# Designing a nanobody against 8-oxo-dGTP diphosphatase

How does a binder grip a surface made largely of acidic side chains and exposed backbone? Water already solvates such groups well, so burying them is costly unless the binder supplies new partners. That is the problem posed by this site on 8-oxo-dGTP diphosphatase from Gammaproteobacteria.

Target sequence: MSVEKTEPVEKTPTRLPVAECVSFLLIKEGSCLLERRSATKASDPNIIAIPGGHIEAGENQAQALQREVQEELGVDATRSVYLCSLYHPTEFELQLLHYYVVDQWQGEIACHEADEVFWTPIAPSAVETIADKIAIQEFQRLYPCYLAL

Starting nanobody: EVQLVESGGGLVQPGGSLRLSCAASGFTFSSSYMSWVRQAPGKGLEWIGRIYPGGSTDYNPSLKSLVTISRDNSKNTLYLQMNSLRAEDTATYYCAKPPTLTGYSVSRNAPHYWGQGTTVTVSS

Structure prediction before any mutation:
Amino acid sequence: MSVEKTEPVEKTPTRLPVAECVSFLLIKEGSCLLERRSATKASDPNIIAIPGGHIEAGENQAQALQREVQEELGVDATRSVYLCSLYHPTEFELQLLHYYVVDQWQGEIACHEADEVFWTPIAPSAVETIADKIAIQEFQRLYPCYLAL
Amino acid sequence: EVQLVESGGGLVQPGGSLRLSCAASGFTFSSSYMSWVRQAPGKGLEWIGRIYPGGSTDYNPSLKSLVTISRDNSKNTLYLQMNSLRAEDTATYYCAKPPTLTGYSVSRNAPHYWGQGTTVTVSS
């Protein structure tokens, strides 16, 4: 089967390694916390994204979520709920992103890894990847109680 | 205003132990992660570790066996316990607080708050 694209299509599919990740959508008063990704990131540099990171060997999703929230934002997530899981292709790997909603945490948010973190109204137009847009749409579909805040 | 004051430095014999303190004021100490950094004479800054609001810690792998960071939120005090000290551990030790989100955004490039440091000399 051939696929029309703006770039040449390879005859032999390129198989990217699959990497599991968590992504975390912090919610406060009708807004979500997004990041501007660092220019030095291997994948998706300089874009506006839902914060997240790779699940490390020996971790389950809950352990990775807590570690990544601490590492990126300097806080401890205290209430989270699973949202959805989506594949996101990058140049170097196929990411399986496990999205969580975080609506309660302990501590003051810092910006440790990204270039900037910021509050913005919850909208698919606020993020740049297709996976993040779909995750925000799923959030809006499943959790309208947060949208009235 | 944020203030950080380190204390507990001094002269210690090789193989000895020392506990440094960092007294914090001007912010909600229990809500911020805190870091220890050191600078040996004529060298750059070396990150030692950090402690999160809930008490979990991350350490520089090269120092992990030698140091323990703790906090006492009731006293607004950060601690650095150092054991088995060596001459290369001679340095000025600083505690640091990151900038945090108080409005709509915070940048990684915003300056951290630092104390004046306390000097540890490891010498026989």

Nothing here is measured in an experiment: structures and binding outcomes alike are computational predictions. Numbering is sequential along each chain, with no antibody scheme.

In the starting model, CDR1 meets target Gly107 and Glu108, CDR2 lies against target Gln70, Gly74 and Asp76, and CDR3 pairs its backbone with target Ile109, Asp115, Val117 and Trp119. Each candidate is compared with its parent, the best design so far.

## S31R, S105T and V106I

Once these edits are made, the predicted interaction with the target is undermined. In the parent, binder Ser31 pairs with the backbone of target Glu108, Ser105 hydrogen-bonds to target Glu116, and Val106 pairs with target Val117. The candidate cannot be placed reliably, and no single edit can be blamed. The parent stays.

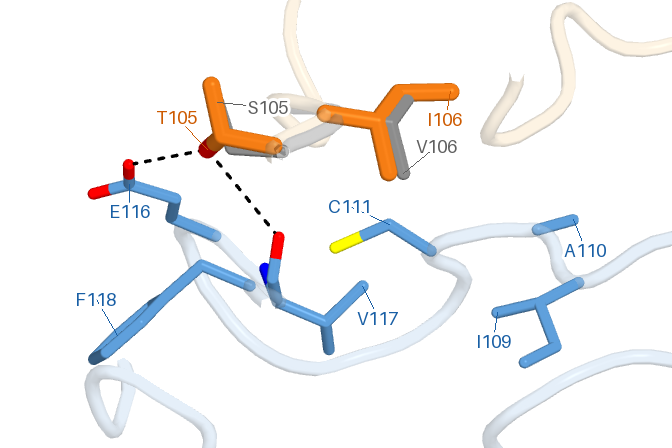
S105T and V106I near target Glu116, Val117 and Phe118, with old side chains gray, new ones orange and target residues blue. Dashes in these pictures mark polar contacts in a single prediction; the text counts only contacts that most of the models share.

## R50Q and G103F

Predicted binding, given R50Q and G103F, drops sharply. In the parent, binder Arg50 rests against target His112, and Gly103 only grazes target Trp119. Losing that packing or crowding CDR3 with a ring could be responsible, but the candidate's position is too uncertain to tell. Neither edit is kept.

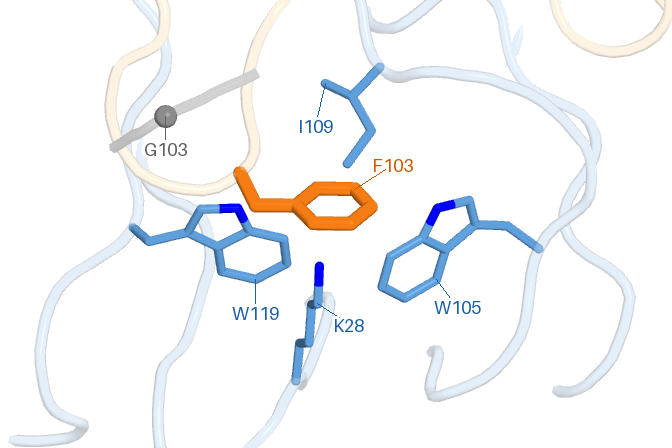
G103F laid onto the parent's pose, near target Lys28, Trp105, Ile109 and Trp119.

## S105T

What happens to modelled binding with S105T alone is that it stays put. Threonine retains a hydroxyl, the hydrogen bond to target Glu116 and the contact with target Phe118. It adds a bond to the backbone of target Val117 but gives up packing against Glu116, apparently an even trade. Ser105 remains.

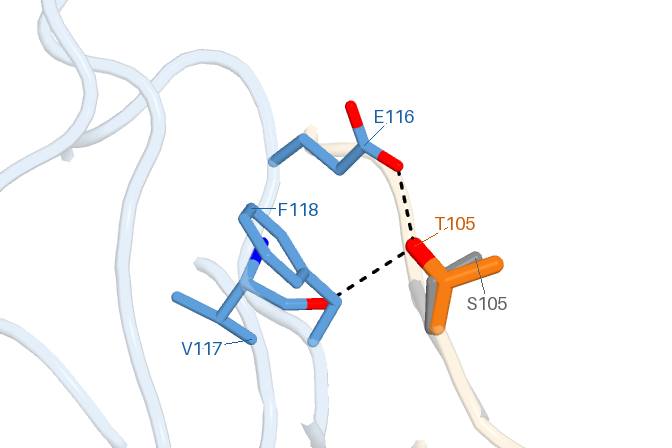
S105T beside target Glu116, Val117 and Phe118.

## S31R, Y33S and P99G

Once these edits are made, the computed interaction is greatly strengthened. In CDR1, Arg31 keeps serine's contacts and adds a hydrogen bond to the backbone of target Gly107. Binder Ser33 still touches target Gly74 but lacks tyrosine's reach to Ala110 and His112, and binder Pro98 now meets that histidine. CDR3 position 99 only brushes target Ala110, before and after.

A smaller side chain and a more flexible backbone may let the loops settle, though the credit cannot be divided. This candidate becomes the parent.

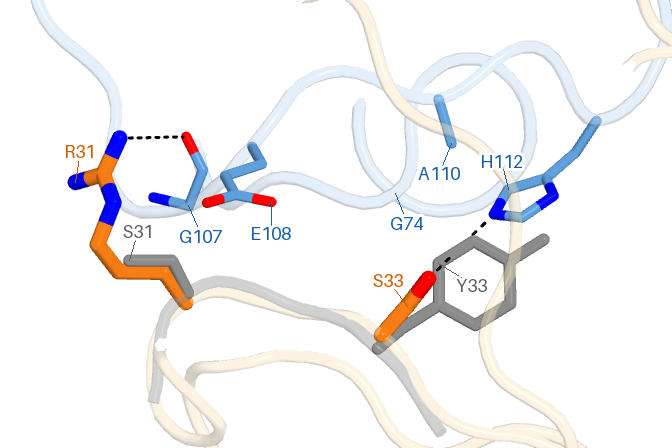
S31R and Y33S with target Gly74, Gly107, Glu108, Ala110 and His112.

## S56D

Predicted binding, given S56D, rises. This CDR2 position keeps its hydrogen bond to target Gln70 but now brings a negative charge near target Asp76, normally a penalty. Elsewhere, binder Arg31 gains a salt bridge to target Glu108. That bridge, or the carboxylate's strength as a hydrogen-bond acceptor, may outweigh the repulsion. Asp56 is carried forward.

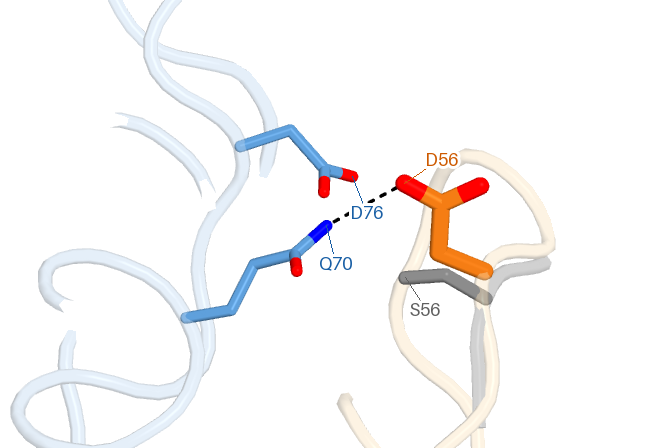
S56D with target Gln70 and Asp76.

## D58S

With D58S, expected binding stays put. Asp58 in CDR2 lies near the like charge of target Glu71, whereas serine scarcely reaches that residue. Removing the repulsion brings no clear gain, perhaps because water already screens it. The parent is unchanged.

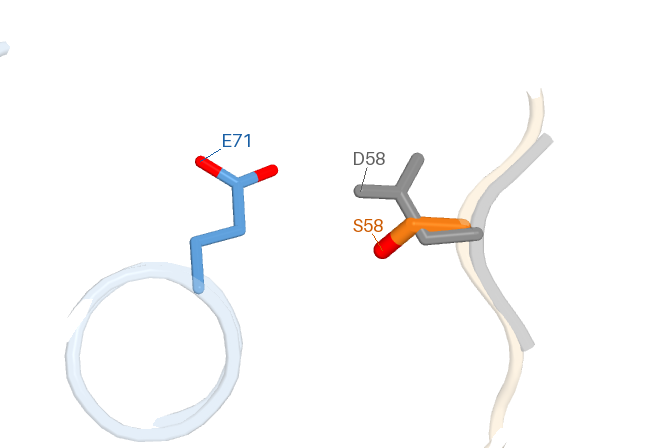
D58S near target Glu71.

## V106I

Once V106I is made alone, the predicted interaction is severely undermined. Binder Val106 holds target Val117 through a backbone hydrogen bond, which isoleucine could make equally well in principle. The candidate yields no dependable model of the complex, so contacts cannot explain the loss. The parent stays.

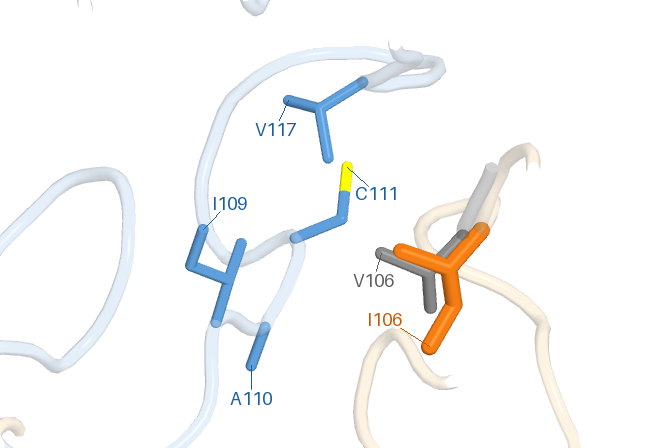
V106I with target Ile109, Ala110, Cys111 and Val117.

## S105T, V106I and H112V

Computed binding, given these CDR3 edits, drops steeply. Binder Thr105 touches target Glu116 and Phe118 but lacks serine's hydrogen bond. Binder Ile106 keeps its backbone pairing and now presses against target Cys111, while binder Thr100 loses contact with target Ile109. The binder's own position 112 makes no lasting contact as histidine or valine. The pattern suggests a shifted loop, and the candidate is discarded.

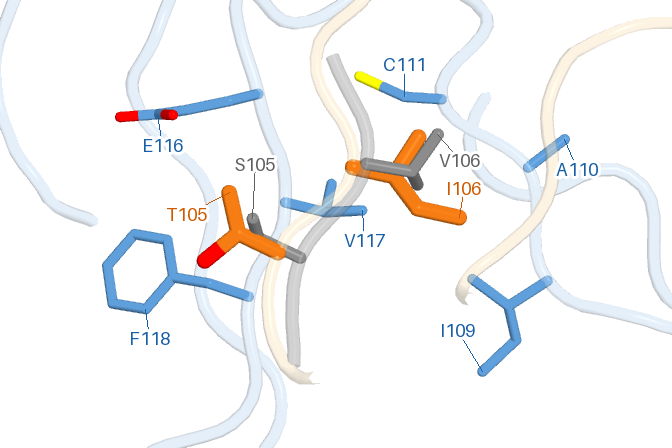
V106I and S105T with target Ile109, Cys111, Glu116, Val117 and Phe118.

## Y52F and G54E

What happens to predicted binding with these CDR2 edits is that it goes far down. Phe52 preserves tyrosine's packing against target Gln70 and Gly74. Glu54 keeps glycine's backbone bond to target Asp76 and adds a hydrogen bond to target Gln106, but sets its carboxylate against that aspartate.

The binder also loses the Arg31 salt bridge, the Arg50 contact with target His112 and the Pro53 contact with target Gln106. Repulsion and crowding at position 54 are plausible causes, though neither edit is isolated. Both are dropped.

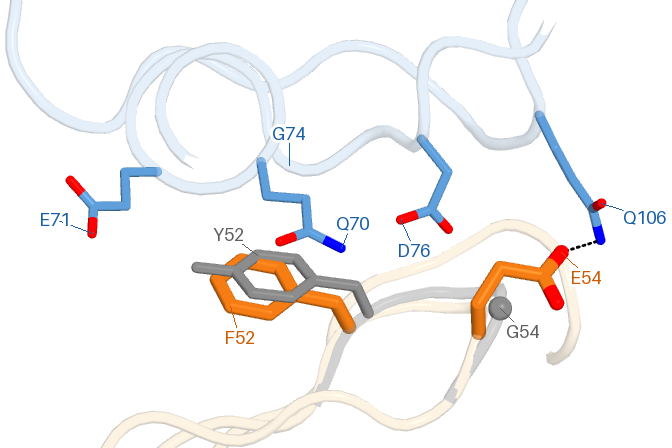
Y52F and G54E with target Gln70, Gly74, Asp76 and Gln106.

## R31T

Once R31T is made, the modelled interaction is undermined. Threonine still touches target Gly107 and pairs with the backbone of target Glu108. It loses the hydrogen bond to the former and both the packing and salt bridge with the latter. This single edit suggests that arginine's reach and positive charge suit the acidic loop. Arg31 stays.

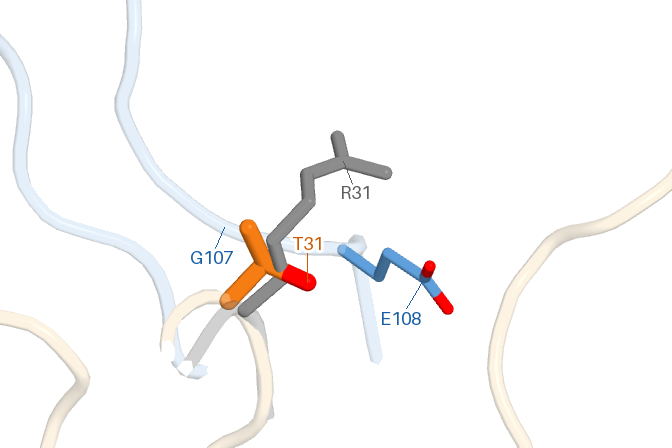
R31T with target Gly107 and Glu108.

## D58S and V106I

Predicted binding, given D58S and V106I together, rises. Binder Ser58 removes the like charge near target Glu71, and Ile106 keeps valine's backbone bond to target Val117. Yet on this same parent, D58S alone is neutral and V106I alone is very damaging. The contacts do not explain the reversal, which warns us that computed effects need not add up. The pair is carried forward.

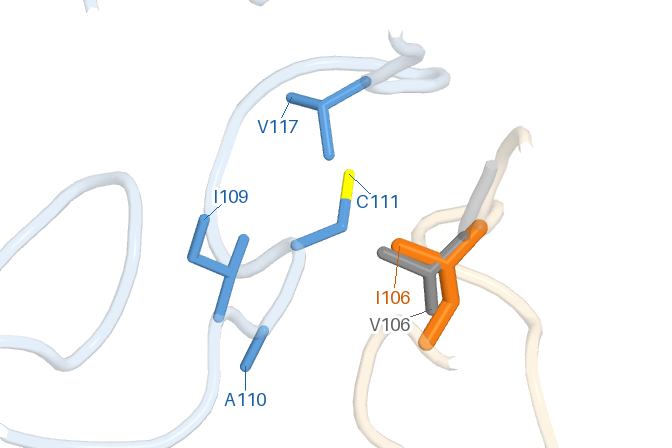
V106I beside target Ile109, Ala110, Cys111 and Val117.

## R31Y and Y52G

With R31Y and Y52G, expected binding goes down a long way. Binder Tyr31 lies along target Gln106, Gly107 and Glu108 and keeps the backbone pairing, but arginine's salt bridge and bond to Gly107 are gone. Binder Gly52 has no ring to cover target Gln70 and Gly74. Both losses probably matter, and a new bond from binder Arg50 to the backbone of target Glu71 does not offset them. The parent stands.

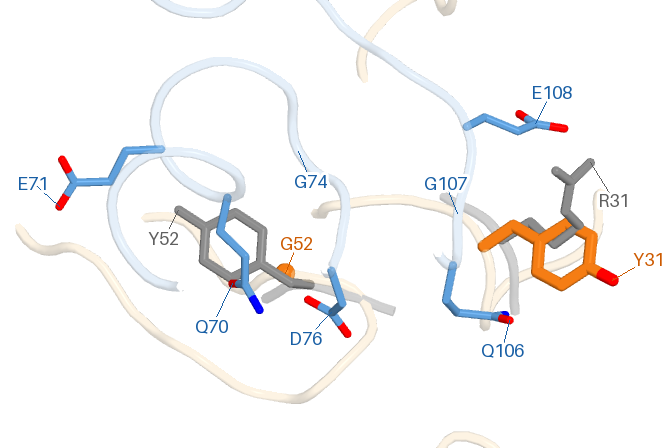
R31Y and Y52G with target Gln70, Gly74, Gln106, Gly107 and Glu108.

## D56H

Once D56H is made, the predicted interaction is weakened. Locally the change looks benign: histidine keeps the hydrogen bond to target Gln70, adds packing there and removes the like charge near target Asp76. However, binder Arg31 loses its salt bridge, and binder Pro53 leaves target Gln106 and Gly107. The larger ring may alter how the loops are seated. Asp56 is retained.

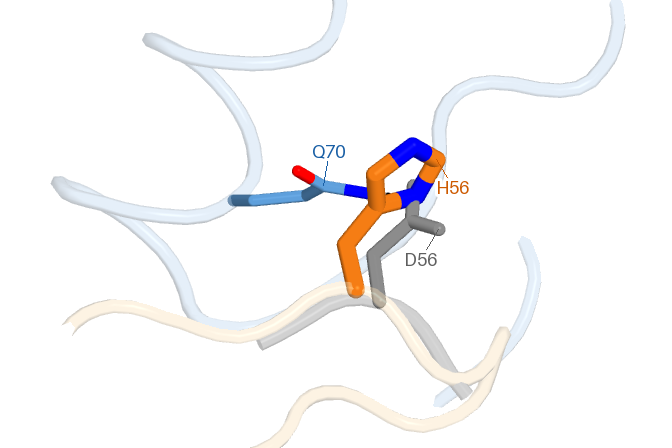
D56H beside target Gln70.

## R31Y and G54K

Modelled binding, given R31Y and G54K, drops. Binder Tyr31 gains a hydrogen bond to target Gln106 but cannot form the salt bridge to target Glu108. Binder Lys54 touches target Asp76 without a salt bridge, despite the opposite charge, and glycine's backbone bond to it disappears. Neighbouring Pro53 also loses its packing. With the G54E candidate, this hints that a long side chain of either charge fits poorly here. Neither edit is kept.

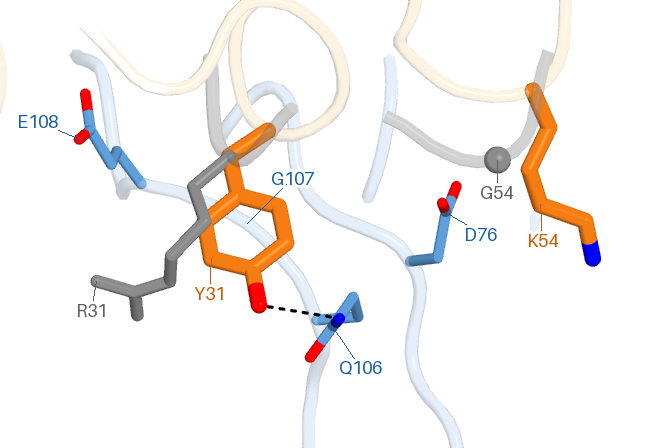
R31Y and G54K with target Asp76, Gln106, Gly107 and Glu108.

## S33T

What happens to computed binding with S33T is that it goes down. In the current parent, binder Ser33 touches target Gly74 and hydrogen-bonds to target His112. Threonine exchanges these contacts for a bond to the Gly74 backbone, perhaps because its extra methyl group redirects the hydroxyl. Ser33 stays.

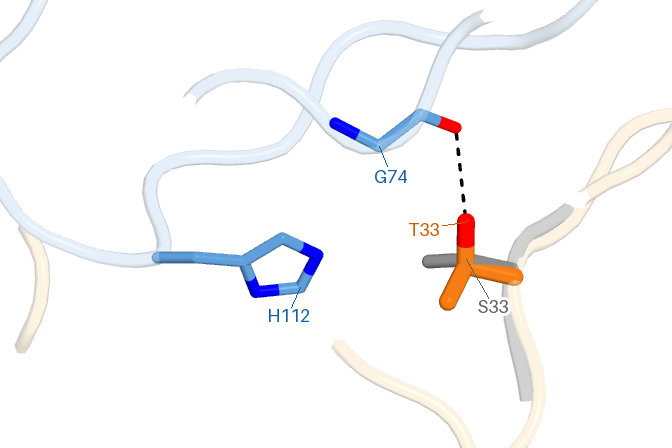
S33T with target Gly74 and His112.

## R108W

Once R108W is made, the predicted interaction is badly undermined. Arg108 in CDR3 lies along target His112, Glu113 and Asp115, bonds to the backbone of the last two and forms a salt bridge with Asp115. The tryptophan candidate has no trustworthy placement. A rigid, neutral ring presumably cannot replace this polar network, and the edit is rejected.

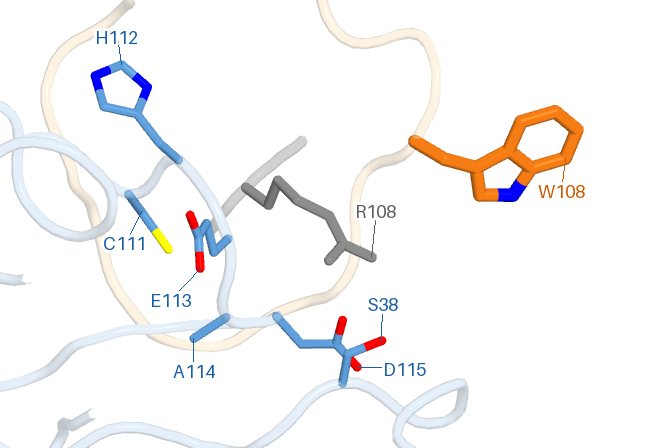
R108W laid onto the parent's pose, near target His112, Glu113, Ala114 and Asp115.

## What this target wants from a binder

The best design overall carries S31R, Y33S, S56D, D58S, P99G and V106I. It is predicted to bind far better than the start, and its interface is modelled with confidence.

Final sequence: EVQLVESGGGLVQPGGSLRLSCAASGFTFSRSSMSWVRQAPGKGLEWIGRIYPGGDTSYNPSLKSLVTISRDNSKNTLYLQMNSLRAEDTATYYCAKPGTLTGYSISRNAPHYWGQGTTVTVSS

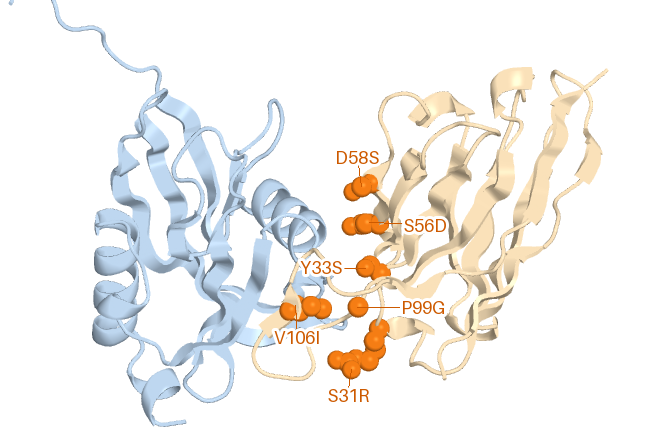
The whole final complex, with the target pale blue, the binder pale orange and side chains that differ from the start as orange spheres.

The predictions favor arginine at binder positions 31 and 108, where it reaches target Glu108 and Asp115 respectively and also bonds to nearby backbone. They favor a CDR3 that pairs with the target's backbone through positions 101, 104, 106 and 108, with a small hydroxyl side chain at 105. Binder position 33 does best with serine.

In CDR2, the favored arrangement is Arg50, an aromatic ring at 52, Pro53, Gly54 and Asp56, although only position 56 is tested by single edits. Binder Ile106 is favored only alongside Ser58.

The models argue against replacing the anchoring arginines, enlarging positions 33 or 56 and, less certainly, removing the ring at 52 or adding a long side chain at 54. Above all, they favor keeping the whole polar network intact over gaining one local contact at its expense.